# Nanobody variants against ribonuclease P protein component 4

The target was ribonuclease P protein component 4 from Thermoprotei.

Target sequence: MGFTRSKRILRDLVIQRIHILRDLSHEAIRRGDVELALVASSMIFRLSMRNSVRLPKEIKRGFCKKCRAPLIPGLTAMVRLRRKGSRKLRIVTCLLCWNIHRLELKQG

Starting nanobody, numbered sequentially along the chain: EVQLVESGGGLVQPGRSLTLSCAASGFHIHTHLGGWYRQAPGKQRELVAAIWALDLYYADSVKGRFTISRDNAKNSIYLQMNSLRPEDTALYYCAADNRMPETRYWGQGTQVTVSS

Every structure and binding outcome described here was predicted by computer, and none was measured.

## The CDRs and the target's helical face

The first mutant combined L33Y, D55M and R99S. In the starting binder, L33 of CDR1 lay against target L24 and L36. D55 of CDR2 touched target M43 and formed salt bridges with R46 and R50, while R99 of CDR3 met target I20 and paired with D23. Predicted binding was far weaker, and no reliable pose emerged. Lost charge pairs or crowding by the tyrosine could each have been responsible.

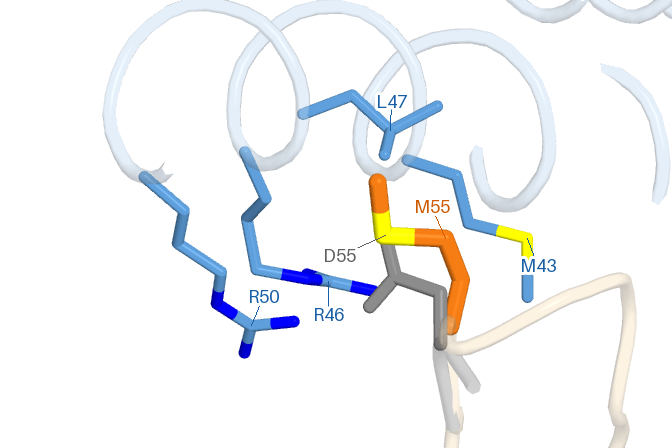
D55M laid onto the earlier pose near target M43, R46 and R50, with the old side chain gray, the new one orange and target residues blue. Only one of the repeated predictions is pictured each time, with dashes for its possible hydrogen bonds; the text counts only contacts that most of the models share.

W52S changed only the CDR2 tryptophan, which rested on target I20, L21 and M43. This mutant ranked far below the start and could not be placed with confidence. Serine was probably too small and polar to cover that hydrophobic patch.

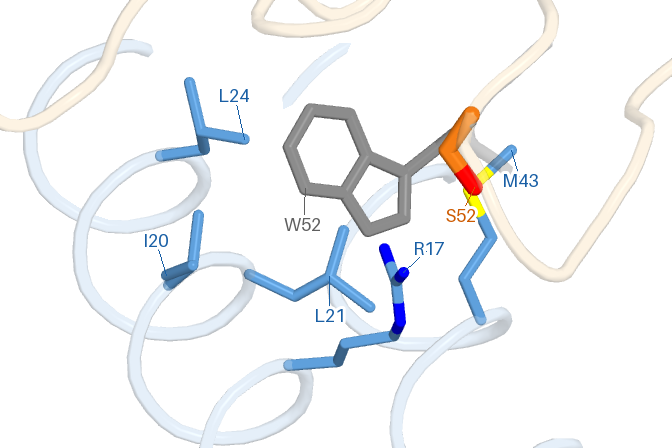
W52S overlaid on the earlier pose, with target I20, L21 and M43.

Next came D55E, Y57V and R104F. Binder D55 had bridged to target R46 and R50, Y57 had leaned on target V39, and R104 had paired with target D33 while lying against the like-charged R31. The mutant ranked far lower, with no dependable pose. Glutamate kept the charge but lengthened the reach, valine removed a ring and phenylalanine removed a charge, so the cause remained unresolved.

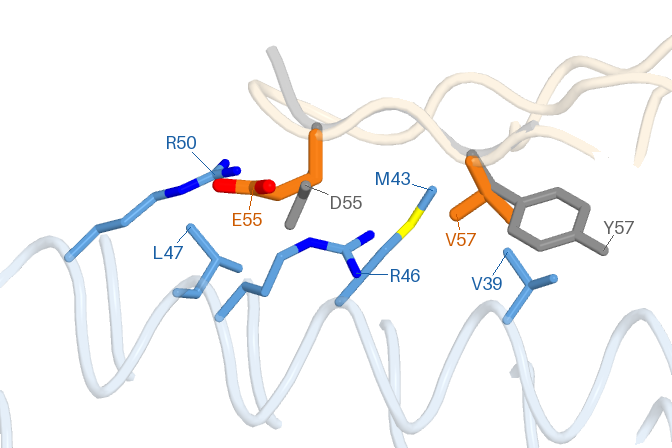
D55E and Y57V laid onto the earlier pose beside target V39, M43, R46 and R50.

W52T, L56T and Y57R all fell in CDR2, where W52 covered the hydrophobic patch, the L56 backbone hydrogen-bonded to target R46, and Y57 met target V39. Predicted binding was much weaker and the placement uncertain. Stripping two aromatic rings from a nonpolar surface was a plausible cause.

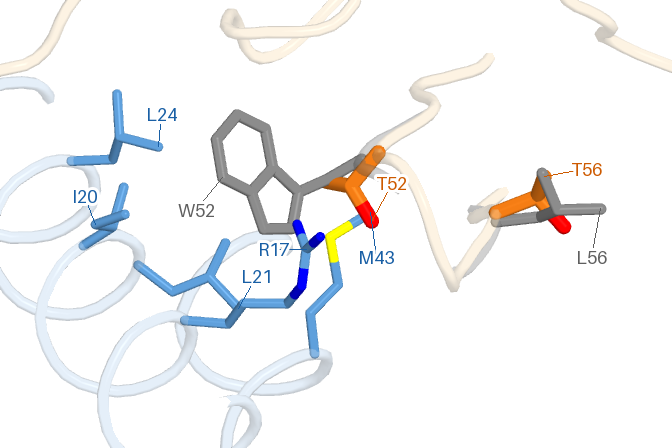
W52T and L56T on the earlier pose, with target I20, L21 and M43.

In CDR3, N98E and T103Q altered an asparagine that grazed target L24 and R31 and a threonine with no persistent contact. The pair ranked lower than the start and gave no trustworthy pose. Such faint original contacts offered little explanation.

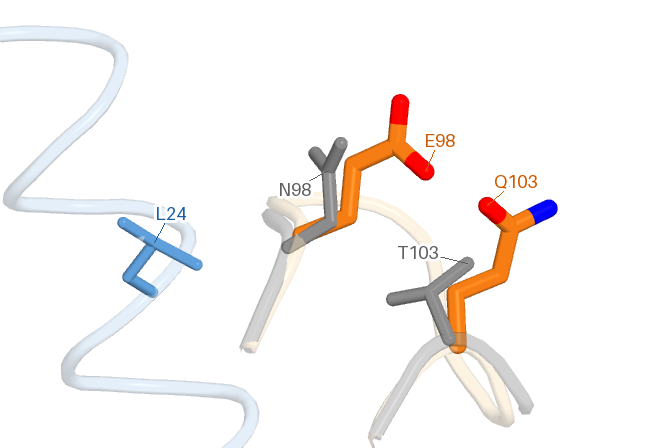
N98E and T103Q with target L24.

I51T and L56M were tried together. Binder I51 only brushed target M43, and L56 made its backbone hydrogen bond to target R46. This mutant ranked higher and became the incumbent, carrying both changes forward. T51 still brushed M43, while M56 lightly touched M43 and R46 without the hydrogen bond. The contacts did not account for the gain, and neither change could be credited alone.

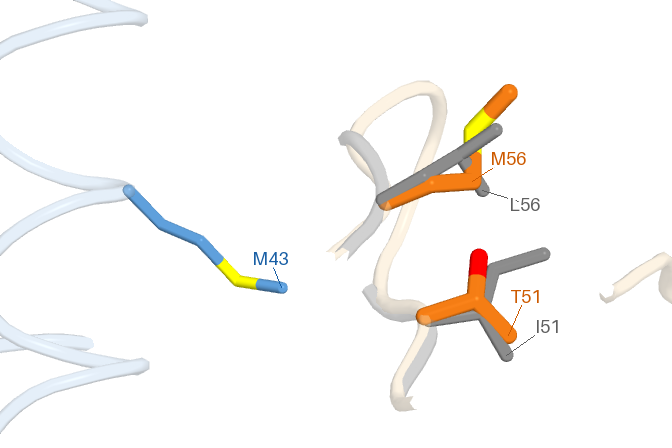
I51T and L56M beside target M43.

On that background, L33R and P101T replaced the leucine lying on target L24 and L36 and a CDR3 proline that skimmed target E27 and R31. Predicted binding fell sharply, leaving no reliable pose. Forcing a charge between two leucines seemed the likelier cause, although it was not tested separately.

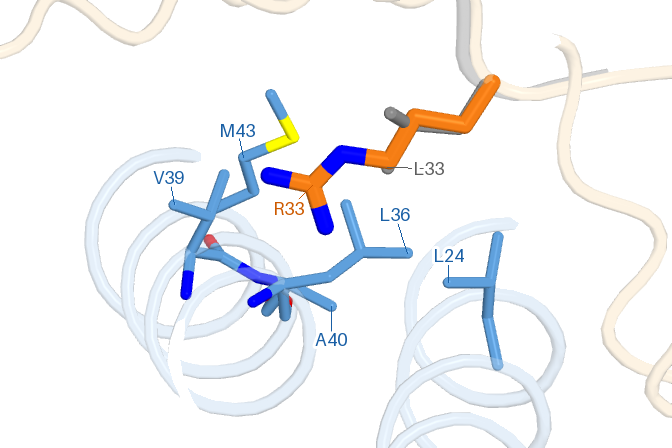
L33R overlaid on the earlier pose among target L24, L36, V39 and M43.

## Around the target's arginines and L24

A53E changed a CDR2 alanine that had no consistent contact with the target. Predicted binding was stronger, and E53 joined T51 and M56 in the incumbent. The glutamate lay against target R17 and formed a salt bridge with it. Its length and negative charge probably let it engage a partner that alanine could not reach.

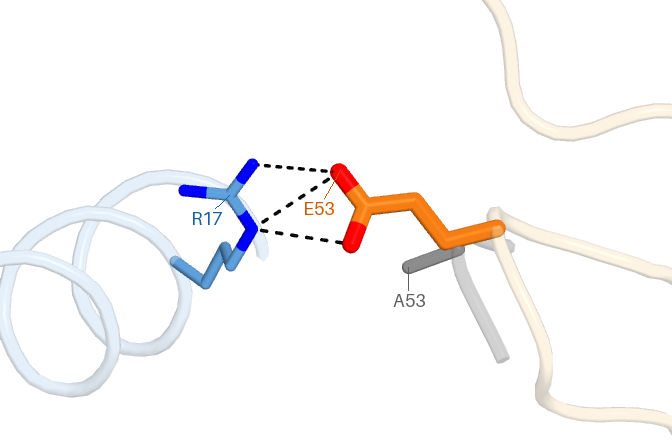
A53E with target R17.

N98V put valine in place of the binder asparagine, which now grazed only target L24. The mutant ranked far below the incumbent. V98 made no lasting contact, although neighbouring D97 gained packing against target L24. The interface did not explain so large a drop; the branched side chain may have altered the shape of CDR3.

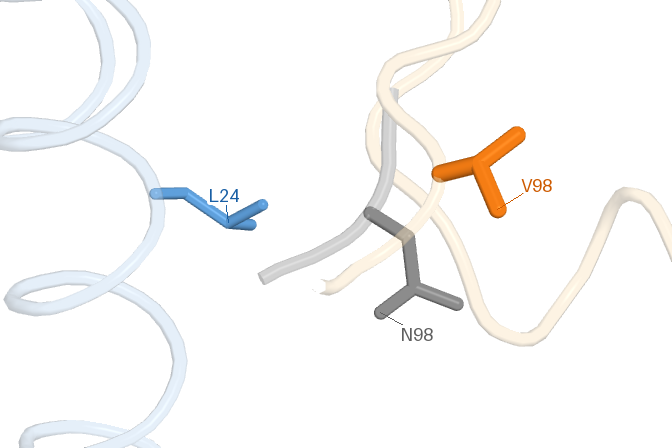
N98V near target L24.

D55A and N98L together replaced the aspartate that paired with target R46 and R50 and that same lightly engaged asparagine. Predicted binding was far weaker, with no convincing placement. Alanine could not keep the salt bridges, but position 98 had also proved sensitive, so either change might have contributed.

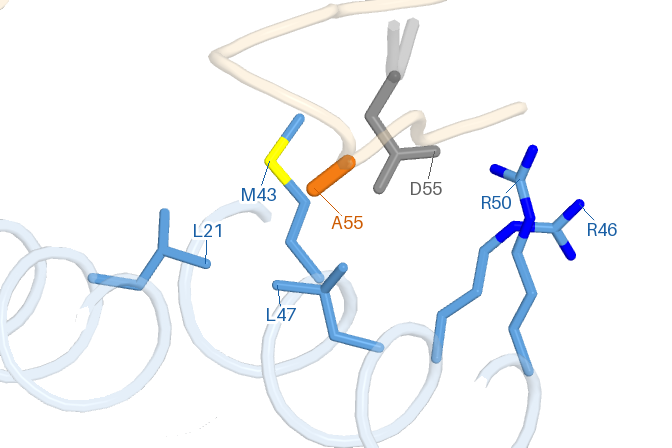
D55A with target M43, R46 and R50.

D55T altered that aspartate alone, where it touched target M43 and bridged to R46 and R50. It ranked lower. T55 kept the M43 contact but lost both salt bridges, while the backbone of binder M56 gained a hydrogen bond to R46. Packing and a neutral hydrogen bond apparently could not replace a carboxylate facing two arginines.

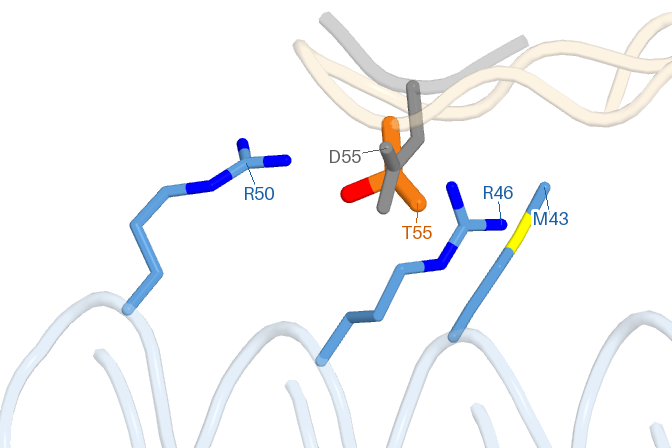
D55T beside target M43, R46 and R50.

## The CDR2 aromatics and the far end of CDR3

Y57W was paired with P101T. In the incumbent, Y57 sat on target V39, while P101 rested against target E27 and hydrogen-bonded through its backbone to R31. The ranking was essentially unchanged, and the incumbent stayed. W57 still met V39 and T101 kept the backbone bond, though the E27 packing went, as did that of binder D97 on target L36. Another aromatic ring seemed adequate at 57, and the backbone bond did not require proline.

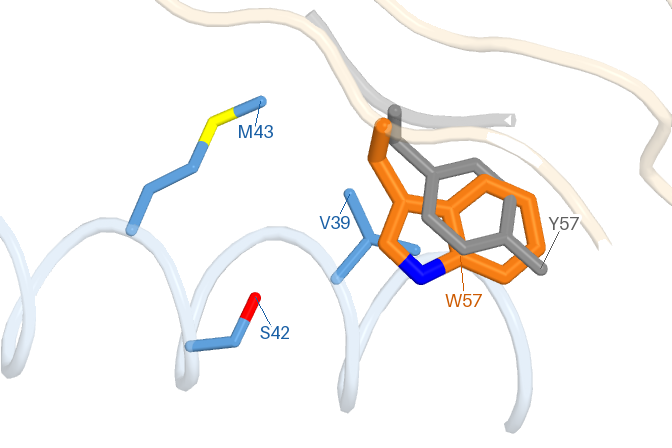
Y57W with target V39, S42 and M43.

Another mutant carried W52Y, M56Y and R104K. Binder W52 had covered target I20, L21 and M43, M56 had brushed target R46, and R104 had paired with target D33 beside R31. Predicted binding was about the same, and none of the changes was kept. Y52 lay on target R17, L21 and M43, Y56 made only glancing contacts, and K104 stayed against R31 without the D33 bridge. Tyrosine probably preserved enough aromatic surface, and that bridge looked dispensable in this combination.

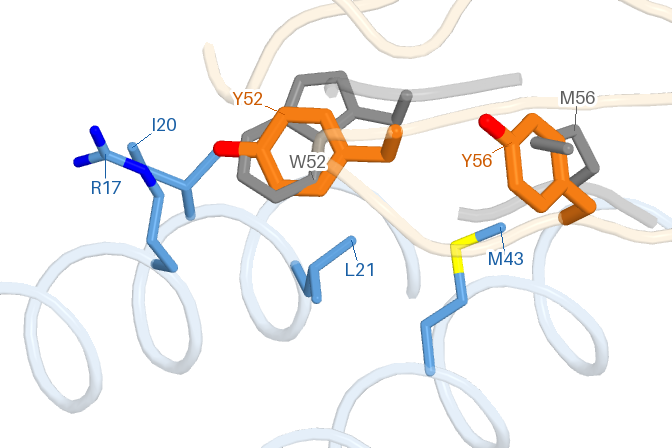
W52Y and M56Y with target R17, I20, L21 and M43.

T103D placed an acid where the binder's threonine just reached target R31. It ranked level with the incumbent and was not retained. D103 made no steady contact, which suggested that it was poorly placed to pair with the arginine.

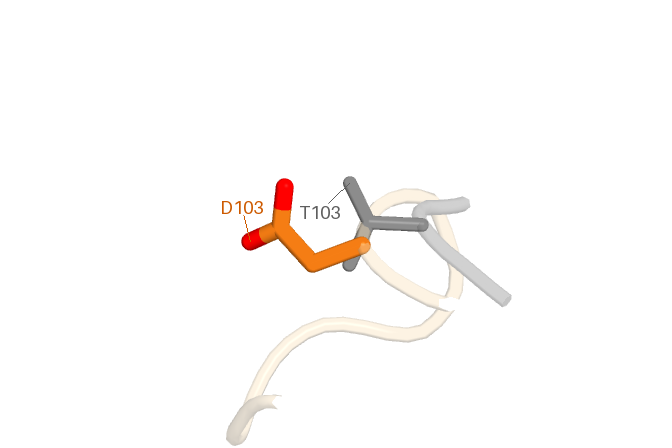
T103D, with no target residue close enough to be drawn.

## The target helix from R17 to R31

D97Y, R99L and R104K changed three charged CDR3 residues. D97 had paired with target R31 and touched L36, R99 had paired with target D23 and touched I20, and R104 had bridged to target D33. The mutant ranked far lower and lacked a credible pose. Since R104K had been tolerated in another combination, suspicion fell mainly on the charges removed at 97 and 99.

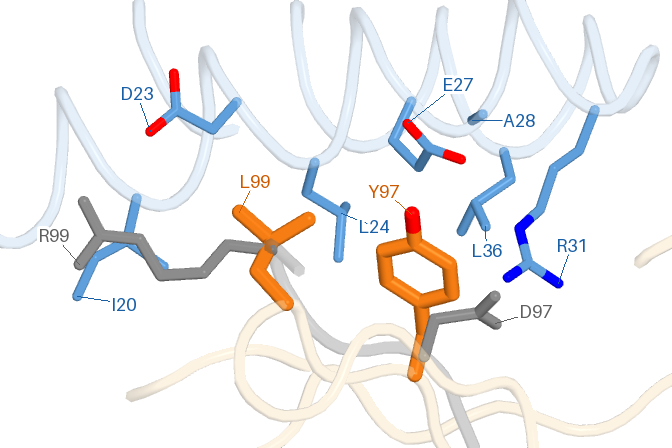
D97Y and R99L among target I20, D23, R31 and L36.

P101A removed the proline ring that lay on target E27, at a residue whose backbone bonded to target R31. Predicted binding hardly moved, so the incumbent stood. A101 only skimmed E27 and lost the hydrogen bond, while binder W52 picked up target L24. The proline's contacts therefore seemed to contribute little.

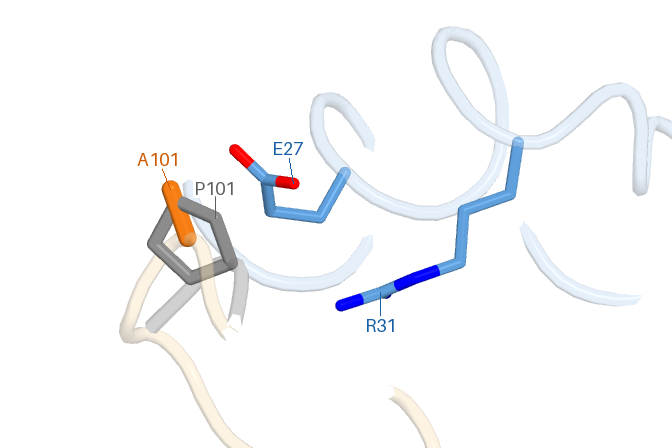
P101A beside target E27 and R31.

W52T, now on its own, replaced the tryptophan over target I20, L21 and M43. The result was much weaker predicted binding. T52 reached only M43, and new contacts from binder L54 to target R17 and L47 did not compensate. Taken with the serine and tyrosine mutants, this suggested that the patch needed a broad aromatic side chain.

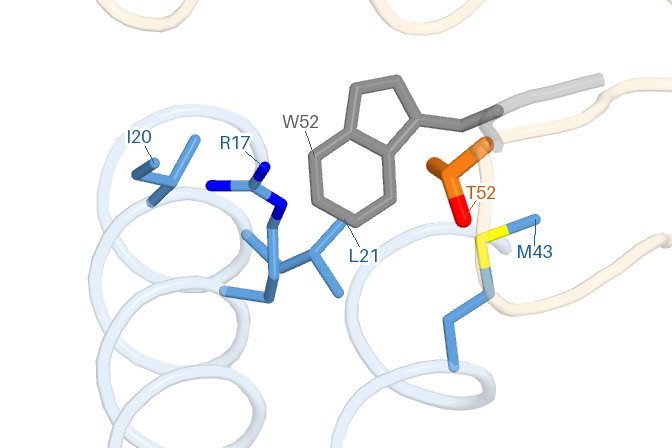
W52T with target R17, I20, L21 and M43.

R99L singled out the binder arginine that lay along target I20 and formed a salt bridge with D23. It ranked far below the incumbent, and its pose was uncertain. Leucine offered nonpolar surface but neither the reach nor the charge of arginine, so losing the D23 pairing was the likely cause.

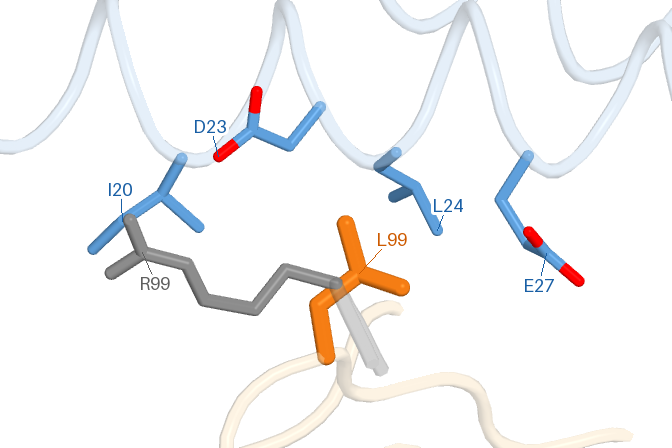
R99L near target I20, D23, L24 and E27.

Y58L was combined with N98E and T103Q. Binder Y58 had no regular target contact, N98 grazed target L24, and T103 grazed target R31. This mutant ranked higher and became the incumbent. L58 remained out of contact, and E98 and Q103 touched the same partners just as lightly, so the contacts gave no reason for the gain. The same CDR3 pair had ranked lower on the starting design; Y58L or the changes acquired in between may have made the difference.

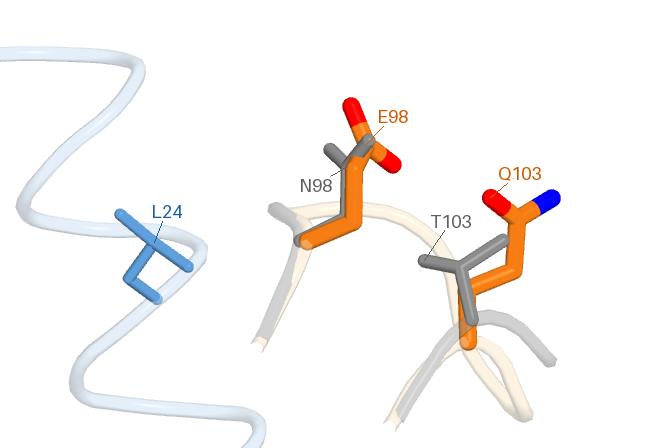
N98E and T103Q shown with target L24.

## The interface as a whole

The best design carried I51T, A53E, L56M, Y58L, N98E and T103Q. It ranked far higher than the start, and its interface was predicted with confidence.

Final nanobody: EVQLVESGGGLVQPGRSLTLSCAASGFHIHTHLGGWYRQAPGKQRELVAATWELDMYLADSVKGRFTISRDNAKNSIYLQMNSLRPEDTALYYCAADERMPEQRYWGQGTQVTVSS

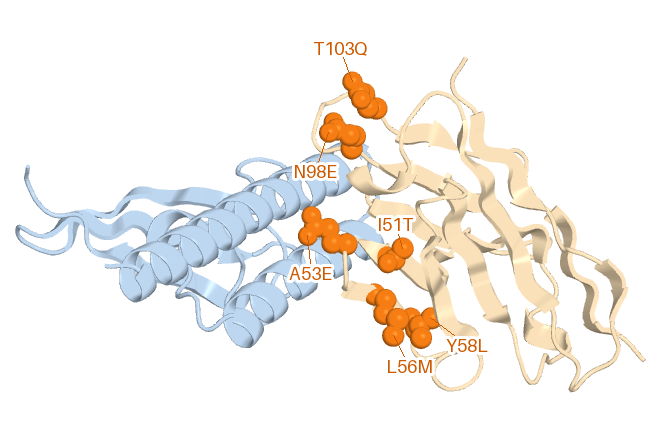
The final complex, with the target pale blue, the binder pale orange and side chains that differ from the start as orange spheres.

The predictions favored a binder that covered the nonpolar face of the target's helices and matched the charges around it. That meant a large aromatic at binder 52, over target I20, L21 and M43, with tyrosine tolerated in one combination. Leucine at 33 covered target L24, L36 and M43, and an aromatic at 57 covered target V39, though neither position was varied alone. Two framework residues were never changed: Y37 hydrogen-bonded to target D33, and L47 lay against target E35 and L36.

Among the charges, the predictions most clearly favored glutamate at 53 for target R17, aspartate at 55 for target R46 and R50, and arginine at 99 for target D23. Binder D97 paired with target R31, but its contribution was never isolated. Positions 56, 101, 103 and 104 appeared more permissive.

The changes to avoid, by these predictions, were small polar residues at 52, neutral residues at 55 or 99, and probably bulky or charged residues at 33. Position 98 also called for care, since valine there greatly weakened predicted binding even though the asparagine it replaced scarcely met the target.